# An Antibody Against an Archaeal Homing Endonuclease Domain

A tyrosine on one of the target's helices stands at the centre of this site, approached by both antibody chains. The target is a LAGLIDADG homing endonuclease domain-containing protein from Candidatus Woesearchaeota archaeon, and the binder is an antibody Fv. Nothing here is measured: every structure and outcome is a computed prediction.

Target: MLTKLTFQGVLNLRTKKEGNGEAVIYTYKLIHLPKKDKIRFFYALKGRNGKKGILERLKIEQLGRTVLLASANKEKELDEFFAYWRCKPKKTRVKLL

Starting binder: VH: EVQLVESGGGLVQPGGSLRLSCAASGFTFSDYDMSWVRQAPGKGLEWVSLISSSSITNYADSVKGRFIISRDNSKNTLYLQMNSLRAEDTAVYYCARIIYPGLLDVWGQGTTVTVSS VL: DIQLTQSPSFLSASVGDRVTITCRASQGSTIHVAWYQQKPGKAPKLLIYGGITLRSGVPSRFSGSGSGTEFKLTISSLQPEDFATYYCQQDENDYSATFGQGTRLEIK

H: and L: mark the heavy and light chains, each numbered sequentially; unprefixed residues belong to the target. The central tyrosine is Tyr84, and a basic loop carrying Lys51 and Lys52 forms another part of the site. Each design makes its swaps in the template, the best binder so far.

## H:tyrosine 100 to tryptophan, L:glycine 51 to aspartate

H:Tyr100, in CDR-H3, packs against Glu80, Phe81 and Tyr84 and hydrogen-bonds to the backbone of Glu77 and Phe81. L:Gly51 grazes Arg86. Predicted affinity is lower, and no reliable pose emerges. Tryptophan lacks tyrosine's hydroxyl and may fit poorly, though either swap could be responsible.

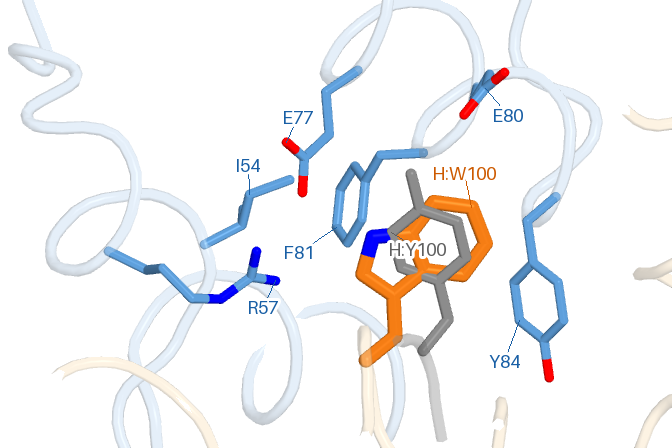
H:tyrosine 100 to tryptophan near Glu77, Phe81 and Tyr84, with the old side chain gray, the new orange and target residues blue. In every panel, a dashed line is a polar contact in that particular model; the description keeps to bonds found in a majority of the models.

## H:serine 53 to glutamate, L:isoleucine 31 to asparagine

H:Ser53 hydrogen-bonds to the backbone of Gly50 and Lys52, while L:Ile31 rests on Trp85 and Arg86. This is a poorer predicted binder, with an uncertain placement. Losing a short hydrogen-bond donor or a nonpolar contact could explain it.

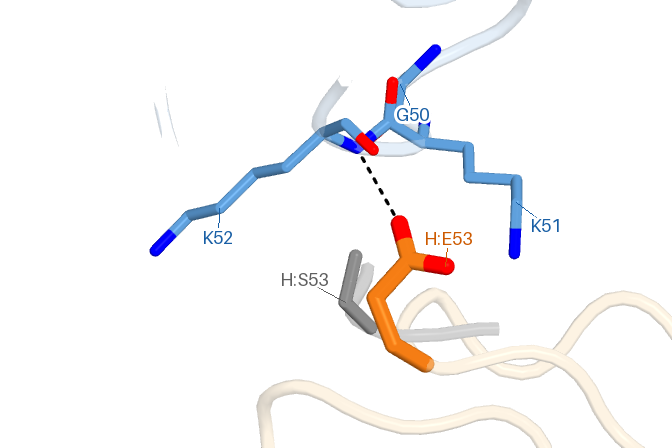
H:serine 53 to glutamate beside Gly50, Lys51 and Lys52.

## H:aspartate 31 to glutamate, L:tyrosine 95 to arginine

H:Asp31 forms a salt bridge with Lys52 and touches Arg57. L:Tyr95 lies against Lys51 and hydrogen-bonds to the Asn49 backbone. Predicted affinity drops, leaving no trustworthy pose. Glutamate keeps the charge, so arginine beside a lysine is the readier suspect.

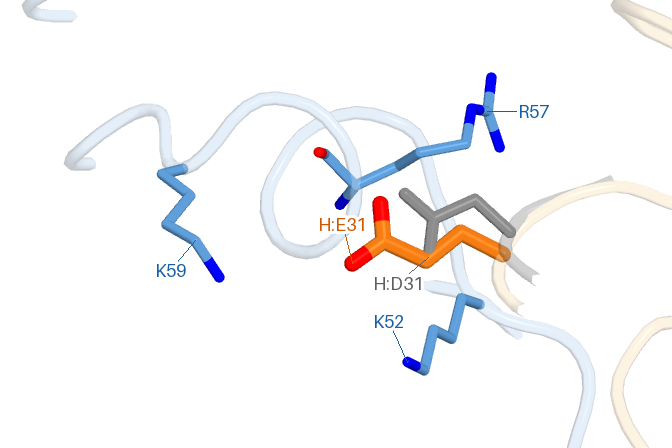
H:aspartate 31 to glutamate near Lys52 and Arg57.

## H:serine 54 to threonine, L:asparagine 93 to tryptophan

H:Ser54 sits against Gly50 and hydrogen-bonds to its backbone; L:Asn93 has no lasting contact. The pair gives a poorer predicted binder that cannot be placed with confidence. Both swaps add bulk, perhaps more than the site accommodates.

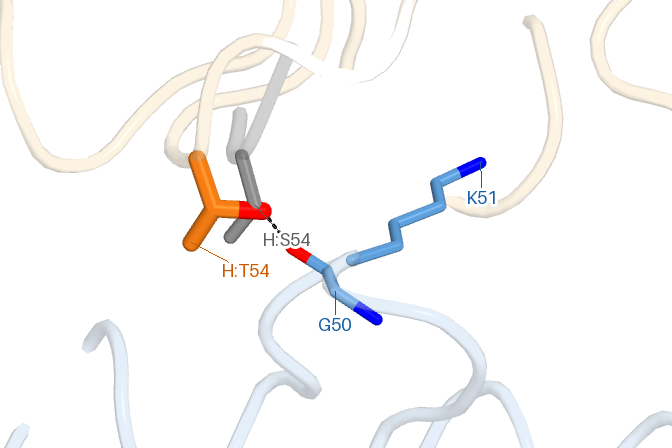
H:serine 54 to threonine beside Gly50 and Lys51.

## L:tyrosine 49 to aspartate, L:aspartate 94 to tryptophan

The framework residue L:Tyr49 covers Ala83 and Tyr84. L:Asp94 pairs with Arg40, and its backbone hydrogen-bonds to Lys51. Predicted affinity is lower, and the pose is unresolved. Giving up both an aromatic contact and a salt bridge is a plausible cause.

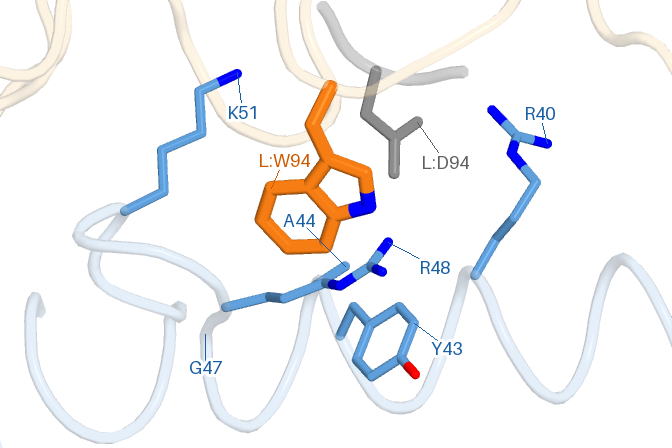
L:aspartate 94 to tryptophan near Arg40, Ala44 and Lys51.

## H:serine 53 to threonine, L:tyrosine 95 to tryptophan

Both positions face the basic loop: H:Ser53 bonds to the Gly50 and Lys52 backbone, and L:Tyr95 meets Asn49 and Lys51. Predicted affinity is much higher, and this design becomes the template.

H:Thr53 keeps serine's hydrogen bonds and adds packing on Lys52. L:Trp95 trades the Asn49 hydrogen bond for packing there and stays against Lys51. Nearby, H:Asp31 and H:Ser52 gain packing on Lys52 and Lys51, respectively. Lysine's long hydrocarbon stem offers nonpolar surface, and covering it probably helps, though the credit cannot be divided.

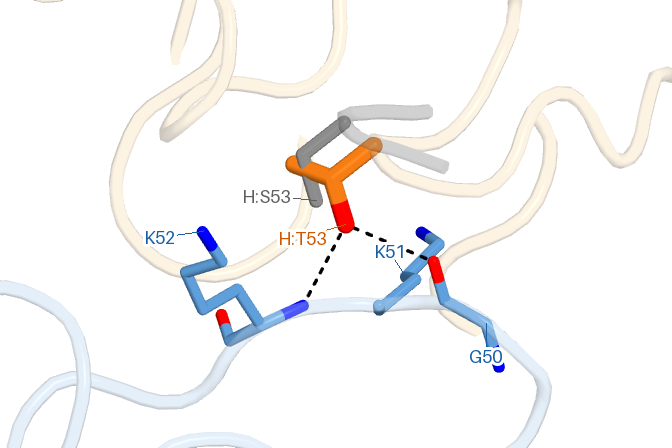
H:serine 53 to threonine beside Gly50, Lys51 and Lys52.

## L:tyrosine 49 to isoleucine, L:glycine 50 to phenylalanine

L:Tyr49 contacts Ala83 and Tyr84, and the L:Gly50 backbone hydrogen-bonds to Arg86. The result is a poorer predicted binder. L:Ile49 keeps only Tyr84, and L:Phe50 leans on Arg86 without the hydrogen bond. The new ring may displace that arginine, which also loses its bond to the L:Thr30 backbone.

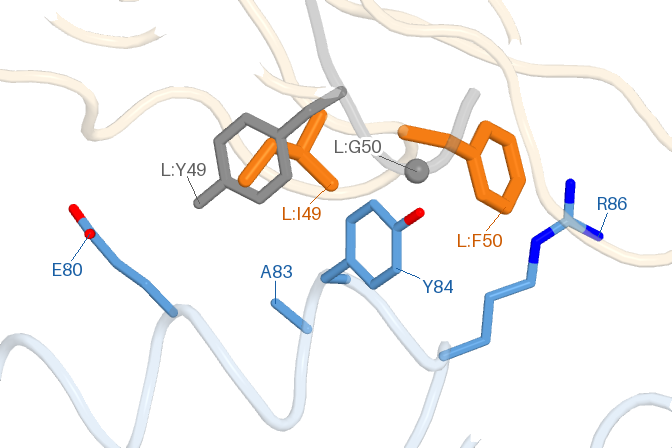
L:tyrosine 49 to isoleucine and L:glycine 50 to phenylalanine near Ala83, Tyr84 and Arg86.

## H:proline 101 to isoleucine, L:histidine 32 to phenylalanine

H:Pro101 nestles against Ala44, Tyr84 and Trp85, its backbone bonded to Tyr84. L:His32 hydrogen-bonds to Asp37, Arg40 and Tyr84. Predicted affinity is far lower. Both replacements still pack here, but those hydrogen bonds vanish, as does a salt bridge from L:Asp91 to Arg40. Nonpolar contact seems a poor substitute for polar partners, and losing proline may also loosen CDR-H3.

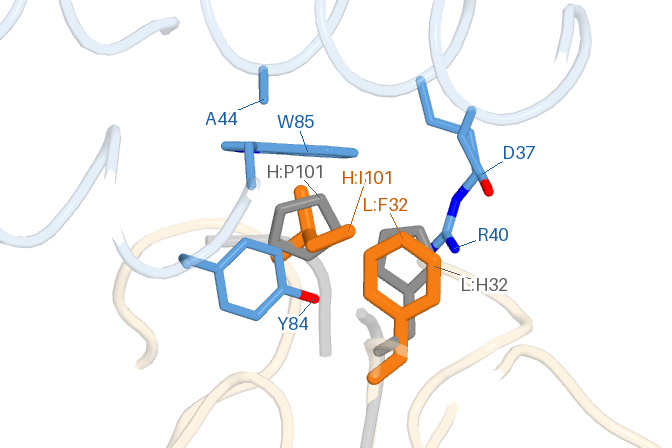
L:histidine 32 to phenylalanine and H:proline 101 to isoleucine near Asp37, Arg40, Tyr84 and Trp85.

## L:threonine 30 to tryptophan, L:tryptophan 95 to tyrosine

L:Thr30 hydrogen-bonds to Arg86 through backbone and side chain; L:Trp95 spans Asn49 and Lys51. This is a much poorer predicted binder. L:Trp30 merely packs on Arg86, and L:Tyr95 retains only Lys51. The loss fits a preference for tryptophan at L:95, but the missing Arg86 bonds could matter as much.

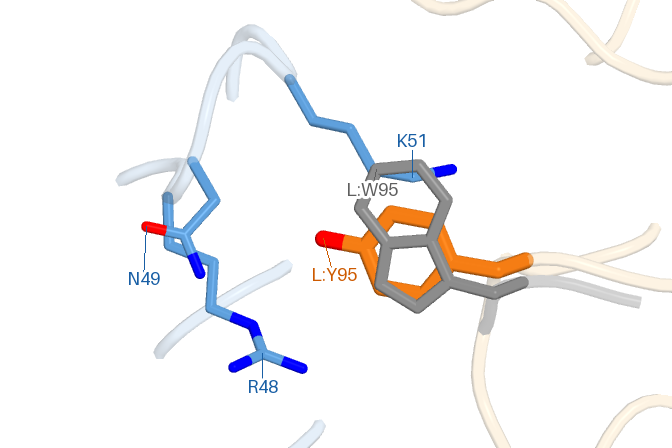
L:tryptophan 95 to tyrosine beside Arg48, Asn49 and Lys51.

## L:glycine 28 to glutamate, L:isoleucine 31 to tryptophan

L:Gly28 brushes Lys36, while L:Ile31 fits among Leu33, Asp37, Trp85 and Arg86. Predicted affinity falls. L:Glu28 finds no stable partner. L:Trp31 leaves Arg86 and hydrogen-bonds to Tyr84, while H:Pro101 loses its own Tyr84 bond and its Ala44 contact. Despite new polar contacts elsewhere, the larger ring may disturb the central fit.

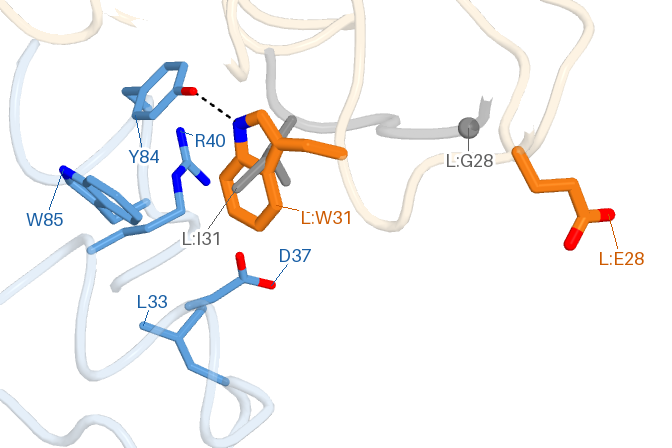
L:isoleucine 31 to tryptophan and L:glycine 28 to glutamate near Leu33, Tyr84 and Trp85, with the old binder overlaid on the new pose.

## H:serine 30 to aspartate, H:threonine 53 to asparagine

H:Ser30 skims Lys52, and H:Thr53 bonds to the Gly50 and Lys52 backbone. The design is a poorer predicted binder. H:Asp30 remains peripheral, H:Asn53 keeps Lys52 but releases Gly50, and H:Ser54 loses its Gly50 bonds too. Asparagine may hold CDR-H2 less snugly against this loop.

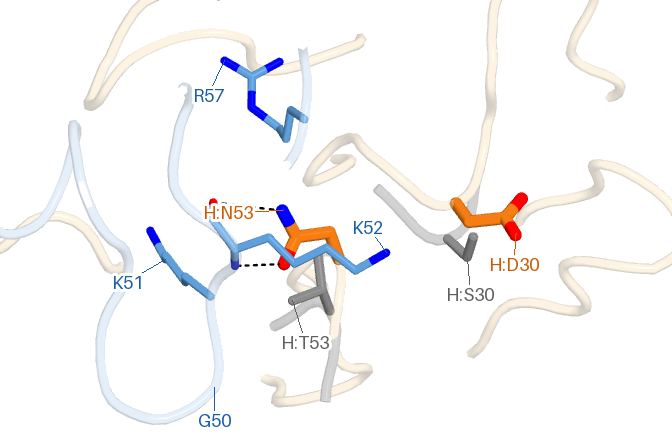
H:threonine 53 to asparagine and H:serine 30 to aspartate near Gly50, Lys52 and Arg57.

## H:serine 54 to glycine, L:threonine 53 to serine

H:Ser54 packs and hydrogen-bonds at Gly50, and L:Thr53 touches Ala83. Predicted affinity is higher, so both swaps enter the template. H:Gly54 keeps only the backbone-to-backbone bond, L:Ser53 scarcely reaches Ala83, and L:Arg55 gains a salt bridge to Glu80. Several other hydrogen bonds disappear, including that from H:Thr53 to Gly50, so contacts do not readily explain the gain. Glycine may ease the CDR-H2 turn.

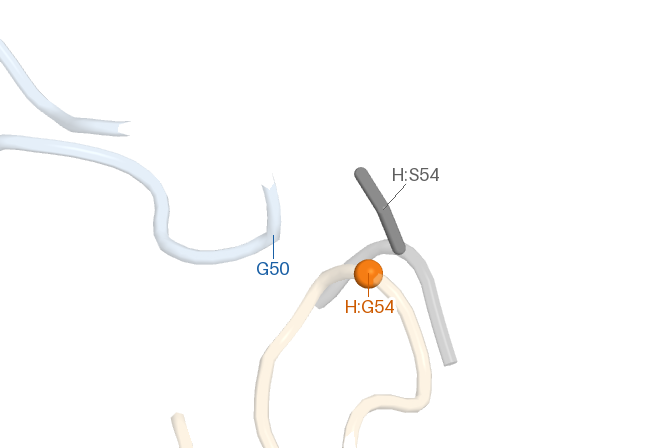
H:serine 54 to glycine beside Gly50.

## H:glycine 102 to methionine, L:asparagine 93 to aspartate

H:Gly102 makes no steady contact, and L:Asn93 only grazes Arg40. Predicted affinity is about the same, and the template stays. H:Met102 brushes Lys51 and Tyr84, while L:Asp93 remains marginal. L:His32 regains a bond to Asp37, but H:Ile99 and H:Pro101 lose backbone bonds to Arg57 and Tyr84. These changes may offset one another.

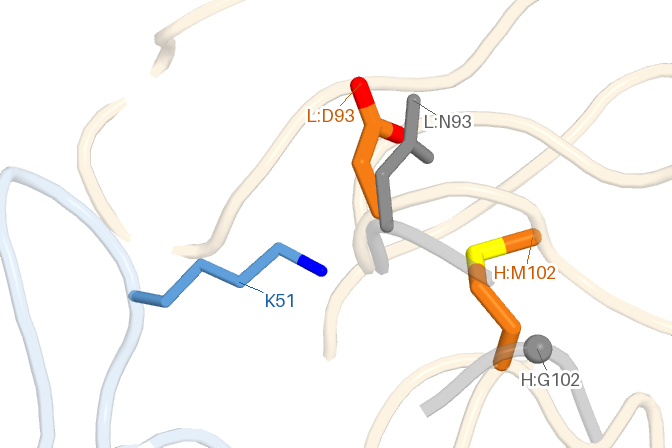
L:asparagine 93 to aspartate and H:glycine 102 to methionine, shown with Lys51.

## L:arginine 55 to lysine, L:aspartate 91 to glutamate

L:Arg55 pairs with Glu80, and the L:Asp91 backbone hydrogen-bonds to Arg40. Predicted affinity is essentially unchanged, so neither swap is kept. L:Lys55 preserves the salt bridge, and L:Glu91 holds Arg40 by a salt bridge instead. Keeping both charges and partners probably explains the tolerance.

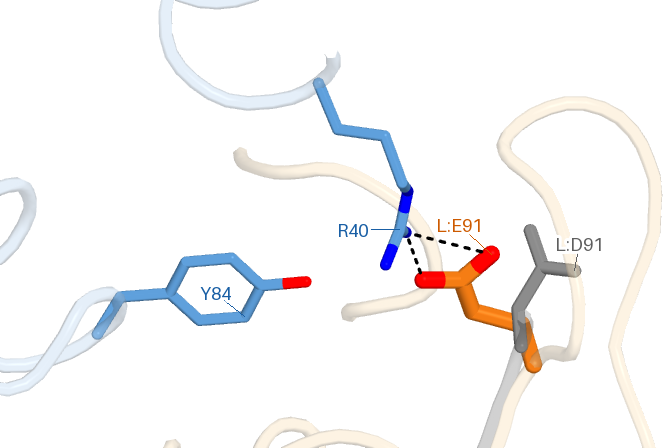
L:aspartate 91 to glutamate near Arg40 and Tyr84.

## H:aspartate 31 to serine, L:glycine 50 to isoleucine

H:Asp31 pairs with Lys52 and touches Arg57, while the L:Gly50 backbone bonds to Arg86. A poorer predicted binder results. H:Ser31 keeps only Arg57, and L:Ile50, like phenylalanine earlier, replaces the hydrogen bond with packing. Either lost polar contact could account for the decline.

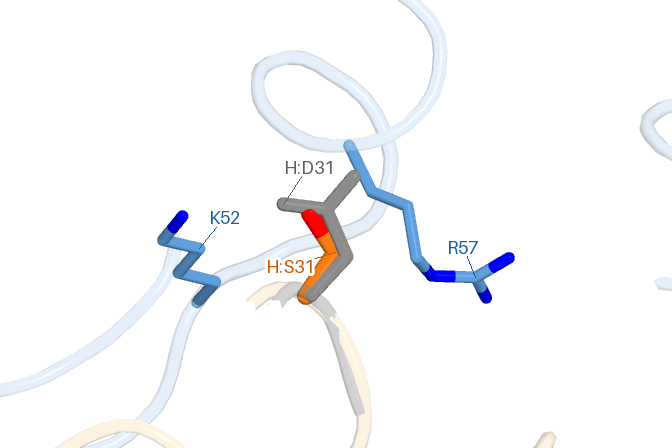
H:aspartate 31 to serine near Lys52 and Arg57.

## What the predictions favor

The best design carries H:Thr53, H:Gly54, L:Ser53 and L:Trp95. It is a far better predicted binder than the start, with a confidently modelled interface.

Final binder: VH: EVQLVESGGGLVQPGGSLRLSCAASGFTFSDYDMSWVRQAPGKGLEWVSLISTGSITNYADSVKGRFIISRDNSKNTLYLQMNSLRAEDTAVYYCARIIYPGLLDVWGQGTTVTVSS VL: DIQLTQSPSFLSASVGDRVTITCRASQGSTIHVAWYQQKPGKAPKLLIYGGISLRSGVPSRFSGSGSGTEFKLTISSLQPEDFATYYCQQDENDWSATFGQGTRLEIK

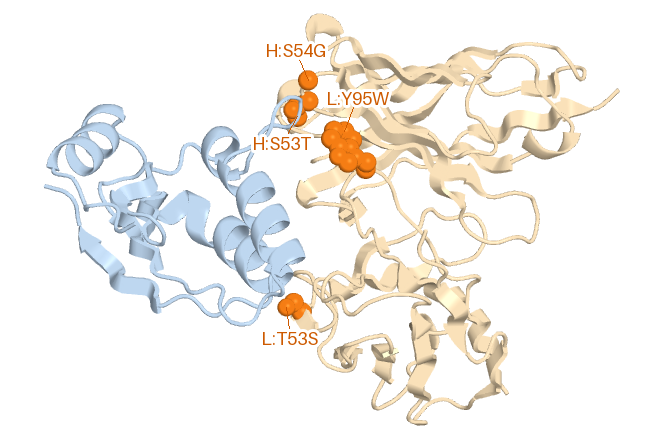
The final complex, with the target pale blue, the binder pale orange and side chains changed from the start as orange spheres.

Because swaps come in pairs, preferences at single positions remain inferences. Around Tyr84 and Trp85, the predictions favor the existing mix of packing and hydrogen bonding: H:Tyr100, H:Pro101, L:Ile31, L:His32 and L:Tyr49. At the basic loop, they favor small residues against the backbone (H:Thr53 and H:Gly54) and a broad ring, L:Trp95, over Lys51.

Charge partners complete the interface: H:Asp31 for Lys52, H:Asp33 for Lys51, L:Asp94 for Arg40, and arginine or lysine at L:55 for Glu80. The predictions argue against bulk at L:30, L:31 or L:50 near Arg86, positive charge at L:95, and trading the hydrogen bonds around Tyr84 for nonpolar contact alone.